The target is the catalytic subunit of molybdopterin synthase from Bacteroidota, an enzyme of molybdenum cofactor biosynthesis. The site combines helices, loops and strands, with exposed aromatic side chains among them. The binder is a helical minibinder of 81 residues.

Target sequence: MIDIQILESTLNTQEAIQAVSGVQCGALITFTGTVRDNTTGRKVLRLEYECYQAMALGQMKALAENALGQYNIQHISIHHRMGILIPGDIAVIIAVGSAHRADAFAACQYLIDTLKQTVPIWKKEVFTDGEVWVSAHS

Starting binder: SQEERRKELLKEMKENGEPYAKELKEFGYNNVFESLKELTKEEKQEIADEVMESGIIGVEAYKVLKTLLMRKAVEKLEAAQ

This is the structural model for those sequences.
């Protein structure tokens, strides 16, 4: 089962966990990416995330399908937030449900690392003294 | 055909991605994402749709997308000179 969402509203970790839960799963692994209050010593006021939603959804779905084929896992959830985020906000949640924990850990690592290489999401970092556009997970 | 579009886009990425990035640097853009200011939302979406219609996925699709965005930004910057 694959659950992919791109949302402008606050992400809900419990929804992602519930989406990958089931009586067949003995392990649930979750990665939560949050906004830090600094980048290279500069204070971050906010991040503004943008994406090409149709392409981003398609690439995320393909990524999840590849993970289901490569790892012994049952369920994947990927939720990514768009719009304006402040320090402490959750930008991305990846959750994996599997029978055994080693598979869930490996798949979760693969998903977050590959997401930044394949999904067209980028962000504007807004500082006290300027702004810069960068890849969302560079 | 979709396969013909795929081959054309991959060739464009392979041959012209670095040249476009270098040209954008000469216009003062340190990365492709800064140059996106030169594009309208509609232009960016049309380019993303072209990549999707080609059937290219994964890392290659993202690289192709960036190449085509850079190409469009360069075209607009050169036209404005």

All structures and binding outcomes here are computed predictions, not measurements. Each design adds substitutions to the baseline, the best binder so far, and is compared with it.

## Design 1: positions 33 and 44

Q: F33Y/K44E: keep or toss, going by predicted binding?

A: Toss; predicted binding worsens sharply. In the baseline, binder Phe33 in helix 2 packs against target Trp122, Trp133, Val134 and Ser135, while Lys44 in helix 3 rests on target Tyr52. The variant adds a hydroxyl to the ring and reverses the lysine's charge. It has no reliable modelled placement, and the two effects cannot be separated.

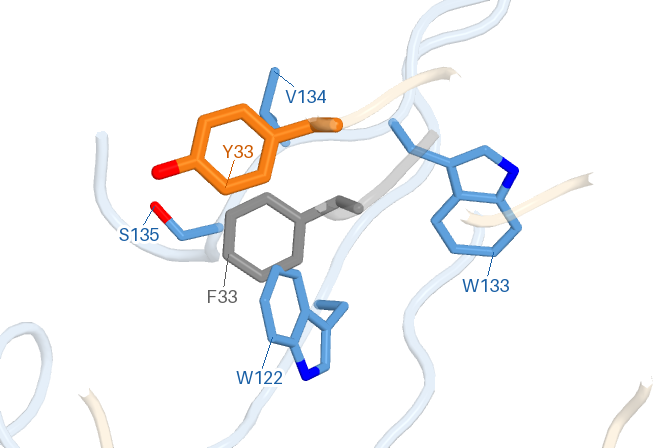
F33Y beside target Trp122, Trp133, Val134 and Ser135, with the old side chain gray, the new one orange and target residues blue. These views use one predicted model apiece and draw its polar contacts as dashes; the text counts only contacts that most of the models share.

## Design 2: positions 61 and 62

Q: Is my colleague right that A61V/Y62L is predicted to bind more poorly than the baseline?

A: Yes, much more poorly. In binder helix 4, Ala61 only grazes target Met55 and Gln59, while Tyr62 lies across the target's stretch from Gln117 to Pro120. No convincing complex emerges. Leucine may be a poor replacement for that broad ring, though the branched valine could also contribute.

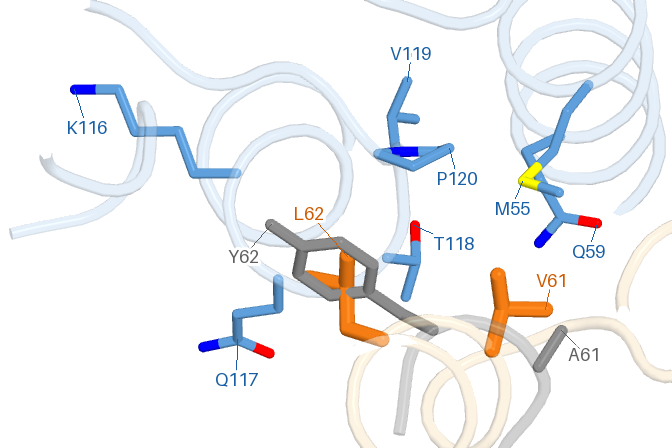
A61V/Y62L with target Met55, Gln59 and Lys116 through Pro120.

## Design 3: positions 61 and 62

Q: Where does A61T/Y62V land relative to the baseline in predicted binding?

A: Below it. Binder Thr61 gains packing on target Met55 and Gln59, plus a hydrogen bond to Gln59. Val62, however, reaches only Thr118, giving up the tyrosine's contacts with Gln117, Val119 and Pro120. The lost coverage probably outweighs the gain.

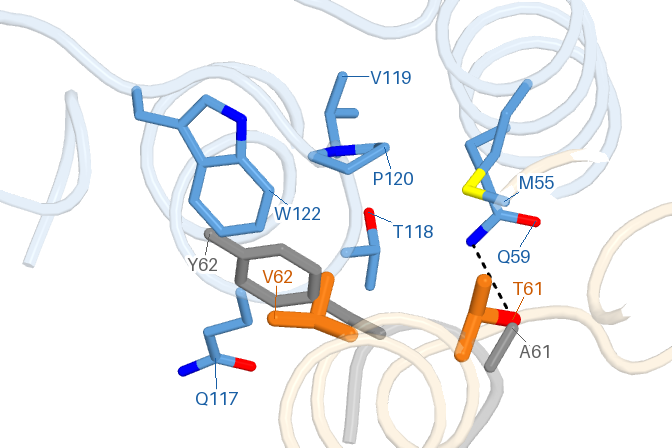
A61T/Y62V with target Met55, Gln59, Gln117 through Pro120, and Trp122.

## Design 4: positions 33 and 44

Q: Going by the prediction, should we keep or toss F33Q/K44V?

A: Toss; expected binding falls steeply, and the binder finds no dependable position. Polar glutamine replaces the binder ring that sits against target Trp122 and Trp133, and short valine replaces the lysine that reaches target Tyr52. Either could cost nonpolar contact.

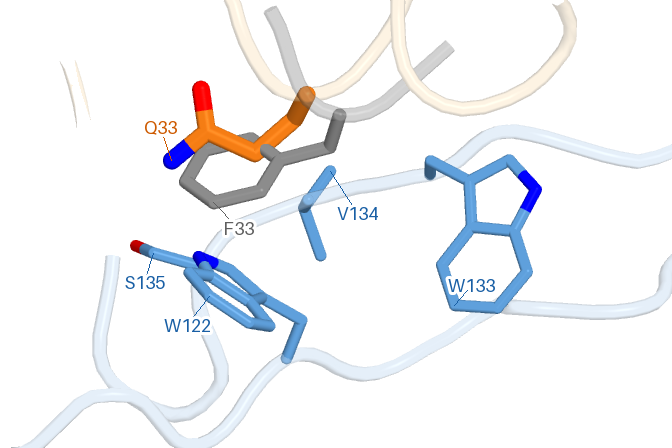
F33Q with target Trp122, Trp133, Val134 and Ser135.

## Design 5: positions 44 and 49

Q: My colleague expects K44E/D49E to bind more poorly than the baseline. Does the prediction agree?

A: No, it is predicted to bind more strongly and becomes the baseline. Binder Glu44 still packs on target Tyr52 and adds a hydrogen bond to it, a natural pairing for a carboxylate and a tyrosine hydroxyl. Position 49, also in helix 3, makes no lasting target contact as aspartate or glutamate.

The new bond is a plausible explanation, though neither substitution is tested alone. Since K44E is tolerated here, suspicion for design 1 shifts toward F33Y.

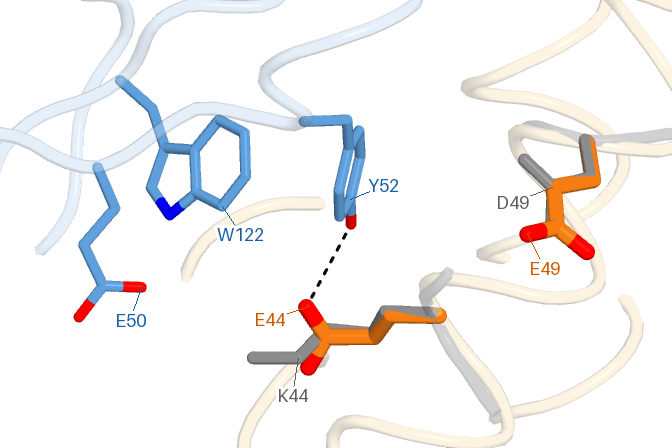
K44E/D49E with target Glu50, Tyr52 and Trp122.

## Design 6: positions 34 and 65

Q: Where does the prediction put E34Q/L65I against the baseline?

A: Far below it, without a trustworthy bound arrangement. In the baseline, binder Glu34 in helix 2 only brushes target Trp133, but Leu65 in helix 4 packs against Tyr52, Met55 and Pro120. Isoleucine branches closer to the backbone and may fit that hydrophobic patch badly. Losing the glutamate's charge could matter too.

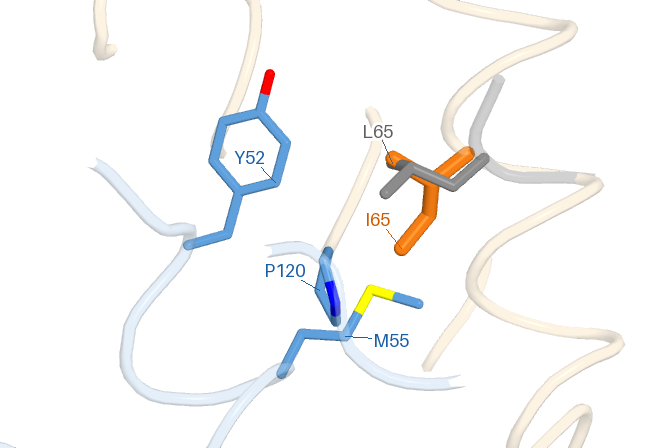
L65I, laid onto the earlier design's pose, with target Tyr52, Met55 and Pro120.

## Design 7: positions 33 and 58

Q: F33Y/G58L: is it one to keep or toss for predicted binding?

A: Toss; it is predicted to be much weaker. Binder Tyr33 retains target Trp122, Trp133 and Ser135 but loses Val134. In the loop before helix 4, Leu58 preserves the glycine's backbone hydrogen bond to target Gln59 and adds packing on Ala62, Leu63 and Thr118. These contacts alone hardly explain so large a drop.

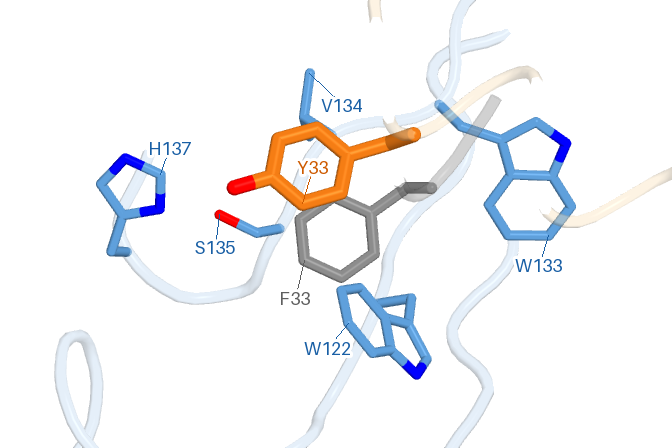
F33Y with target Trp122, Trp133, Val134, Ser135 and His137.

## Design 8: positions 57 and 61

Q: Is it true, as my colleague thinks, that I57F/A61V has poorer predicted binding than the baseline?

A: Yes, by a wide margin. Binder Ile57, in the loop, lightly touches target Gln59, and Ala61 sits at the edge of Met55 and Gln59. Both substitutions add bulk near the same glutamine and may crowd it, but there is no reliable modelled complex to confirm this.

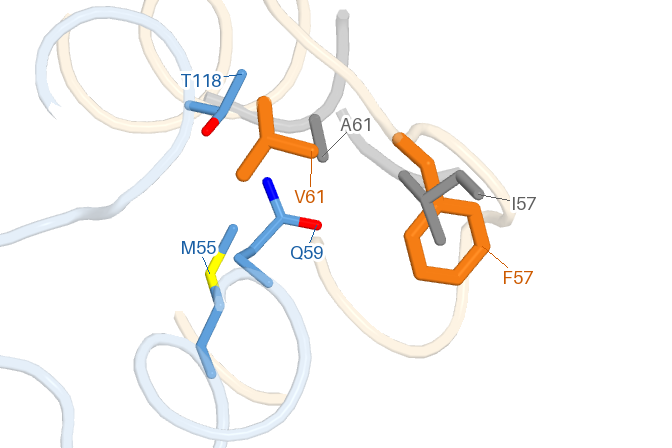
I57F/A61V, laid onto the earlier design's pose, with target Met55, Gln59 and Thr118.

## Design 9: position 58

Q: Where does G58L alone land in predicted binding?

A: Far below the baseline. Binder Gly58 hydrogen-bonds through its backbone to target Gln59, while the leucine variant has no convincing placement. This substitution is damaging by itself and could account for design 7. Leucine keeps the hydrogen bond in that design, so the cost may lie in loop strain: glycine allows backbone angles that other residues resist.

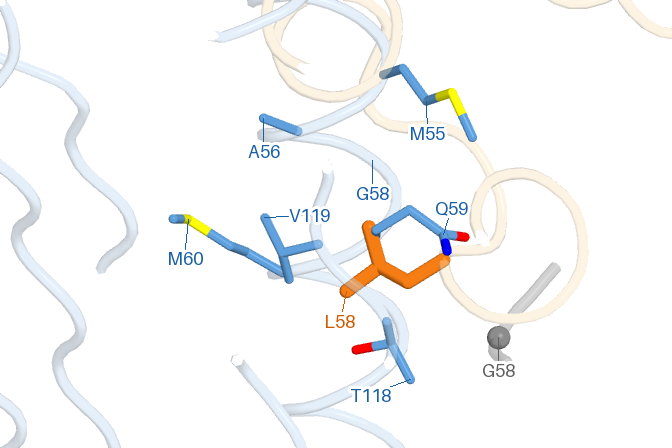
G58L, laid onto the earlier design's pose, with target residues including Met55, Gln59, Thr118 and Val119.

## Design 10: positions 41 and 57

Q: On predicted binding, do we keep K41N/I57H or toss it?

A: Toss; the predicted loss is large, and the bound arrangement is uncertain. Binder Lys41 in helix 3 just reaches target Glu50, and Ile57 just reaches Gln59. Asparagine removes a positive charge near an acid, while histidine puts a polar ring in the loop. Such light contacts leave the cause unclear.

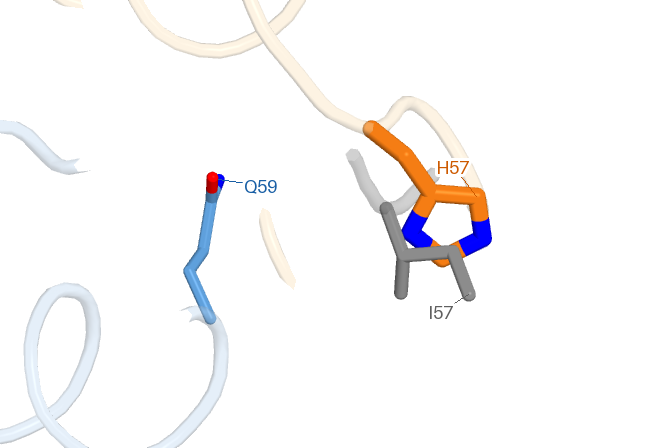
I57H with target Gln59.

## Design 11: positions 57 and 62

Q: My colleague thinks I57K/Y62P will bind more poorly than the baseline. Is that the prediction?

A: Yes, predicted binding is far poorer, with no credible placement. Proline removes the binder ring covering target Gln117 through Pro120 and may distort helix 4. Lysine also puts a charge where Ile57 skims target Gln59, so the blame cannot be assigned to either alone.

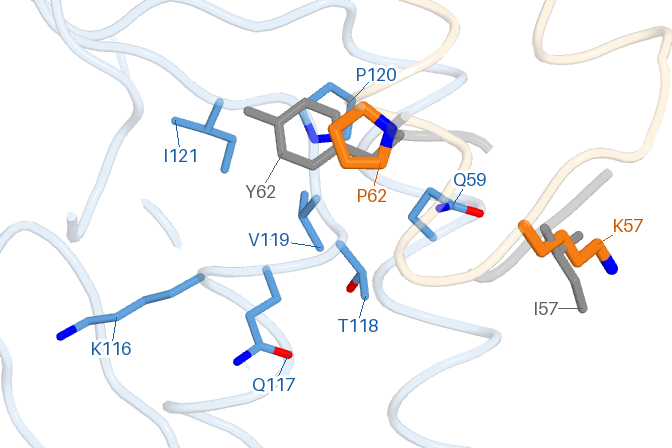
I57K/Y62P with target Gln59 and Lys116 through Ile121.

## Design 12: position 17

Q: Where does G17Y fall relative to the baseline in predicted binding?

A: Above it, so it becomes the baseline. Binder position 17 lies in helix 1 and has no persistent target contact as glycine or tyrosine. Contacts therefore do not explain the gain. Replacing a flexible glycine may steady the binder's own fold.

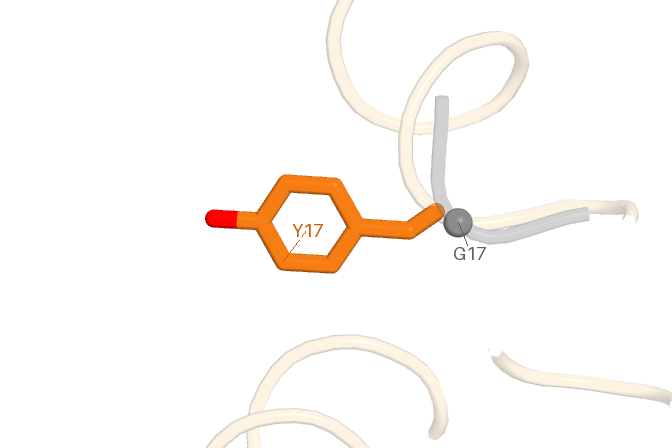
G17Y, with no target residue close enough to be drawn.

## Design 13: positions 13 and 56

Q: M13A/I56L: does the prediction say keep or toss?

A: Keep; predicted binding improves, and this is the new baseline. Binder position 13 in helix 1 stays clear of the target before and after. In the loop, Leu56 makes a glancing contact with target Gln59 that Ile56 lacks. That is little to explain the gain, and either substitution might act through the binder's internal packing.

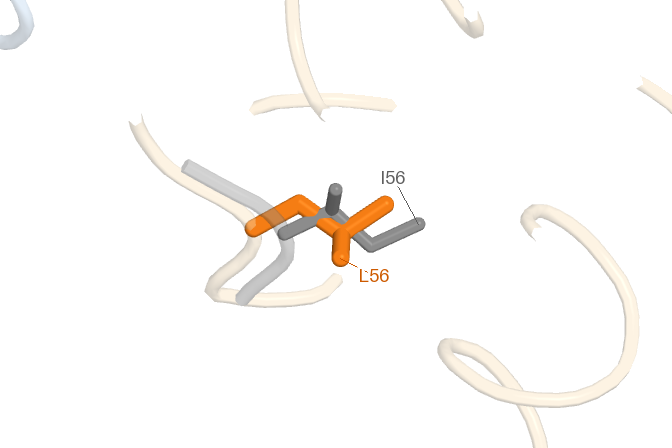
I56L, with no target residue close enough to be drawn.

## Design 14: position 36

Q: Is my colleague correct that L36A is predicted to bind more poorly than the baseline?

A: Yes, far more poorly. Binder Leu36 in helix 2 packs on target Trp122, whereas Ala36 merely grazes Tyr52. Binder Glu44 also loses its hydrogen bond to Tyr52. Binder Lys37 gains a salt bridge with target Glu50 and packing on Trp133, but these do not compensate. The leucine's nonpolar bulk seems to hold this part of the interface in register.

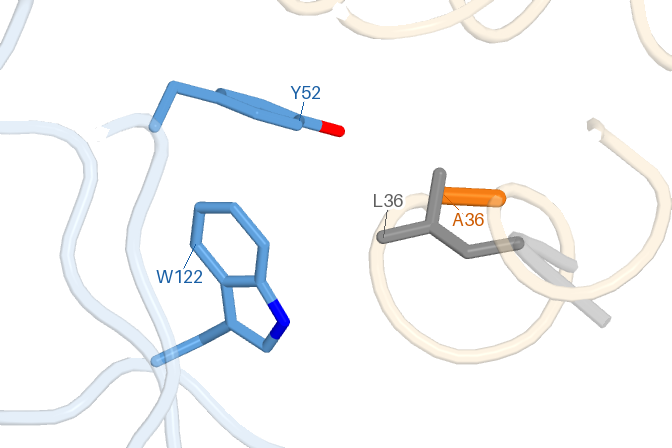
L36A with target Tyr52 and Trp122.

## Design 15: positions 33 and 61

Q: How does F33W/A61R compare with the baseline in predicted binding?

A: It falls far below, and no dependable complex forms. Tryptophan enlarges the binder ring that fits against target Trp122, Trp133, Val134 and Ser135. Arginine puts a long, charged chain where Ala61 lightly meets target Met55 and Gln59. Either may be too large for its space.

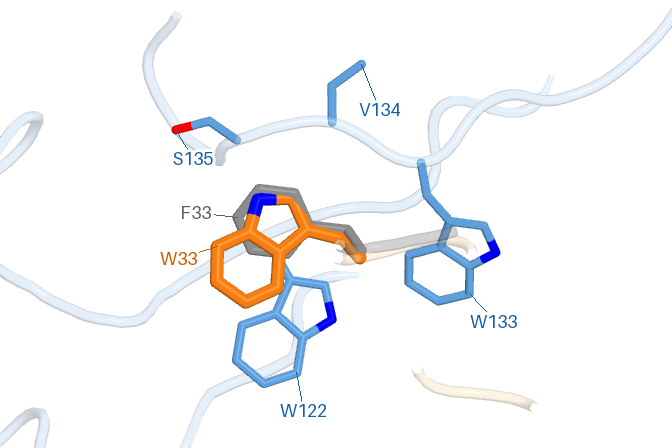
F33W, laid onto the earlier design's pose, with target Trp122, Trp133, Val134 and Ser135.

## Design 16: positions 33 and 69

Q: Keep or toss F33H/L69F, as far as predicted binding goes?

A: Toss; expected binding is much weaker. Binder His33 holds on to target Trp122 and Trp133 but loses Val134 and Ser135. In helix 4, Phe69 packs on target Tyr52 as Leu69 does, while binder Val51 loses its packing on target Met55. The smaller, more polar ring at 33 may cover too little, or the larger one at 69 may shift the binder.

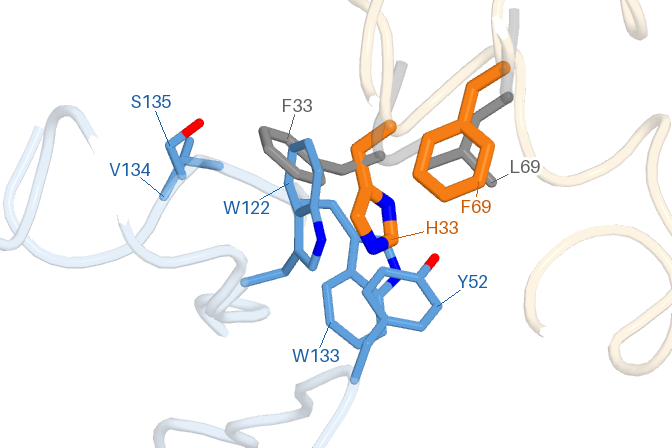
F33H/L69F with target Tyr52, Trp122, Trp133, Val134 and Ser135.

## Design 17: positions 61 and 69

Q: My colleague suspects A61L/L69I binds more poorly than the baseline. What is predicted?

A: The prediction agrees, and the drop is large. Binder Leu61 packs more fully on target Met55 and Gln59 than alanine does, but Ile69 retains only a faint touch on Tyr52. The baseline's salt bridge from binder Lys41 to target Glu50 also disappears. As in design 3, extra contact at position 61 comes alongside losses that appear to matter more.

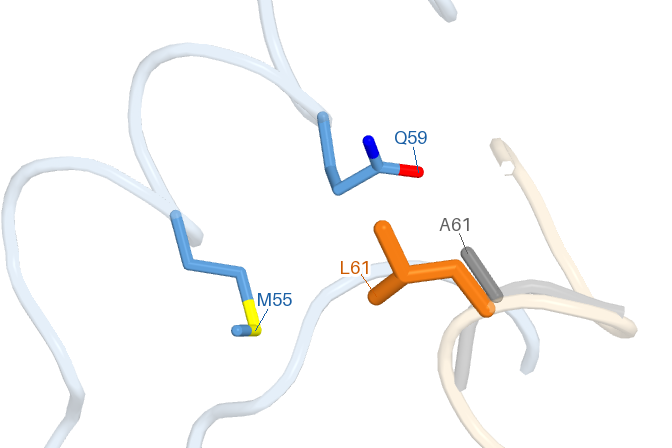
A61L with target Met55 and Gln59.

## What this target wants from a binder

The best binder is design 13, which carries M13A/G17Y/K44E/D49E/I56L. It has a confidently modelled interface and is predicted to bind far better than the starting binder.

Final binder: SQEERRKELLKEAKENYEPYAKELKEFGYNNVFESLKELTKEEEQEIAEEVMESGLIGVEAYKVLKTLLMRKAVEKLEAAQ

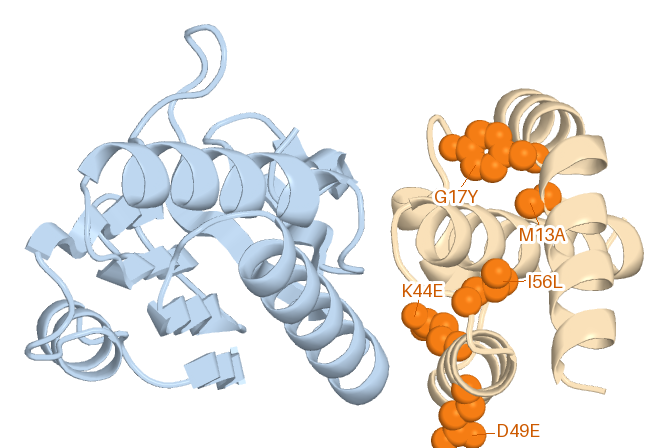
The whole final complex, with the target pale blue, the binder pale orange and side chains that differ from the start as orange spheres.

The predictions favor close nonpolar packing on the target's exposed rings. Binder Phe33 covers target Trp122 and Trp133 through Ser135, with Leu36 also on Trp122. Binder Tyr62 spans target Gln117 through Pro120. Leu65 bridges target Tyr52, Met55 and Pro120, and Leu69 adds to the packing on Tyr52. Binder Ala48, Val51 and Met52, never varied here, complete the cover over target Tyr52, Ala54 and Met55.

Around this core, the favored design has an acid at position 44 to hydrogen-bond with target Tyr52 and a lysine at 41 to pair with Glu50. Binder Asn31 bonds to the backbone of target Trp133. In the loop, Gly58 bonds through its backbone to target Gln59, and Ile57 packs on target Ala62. Away from the interface, the predictions favor tyrosine over glycine at binder position 17.

The clearest things to avoid are shrinking Leu36 to alanine and replacing Gly58 with leucine, since each alone causes a large predicted loss. Every design that replaces Phe33, Ile57, Ala61, Tyr62, Leu65 or Leu69 also fares worse, though always with a second substitution present. The predictions therefore favor, more tentatively, keeping those aromatic and aliphatic shapes and leaving position 61 small.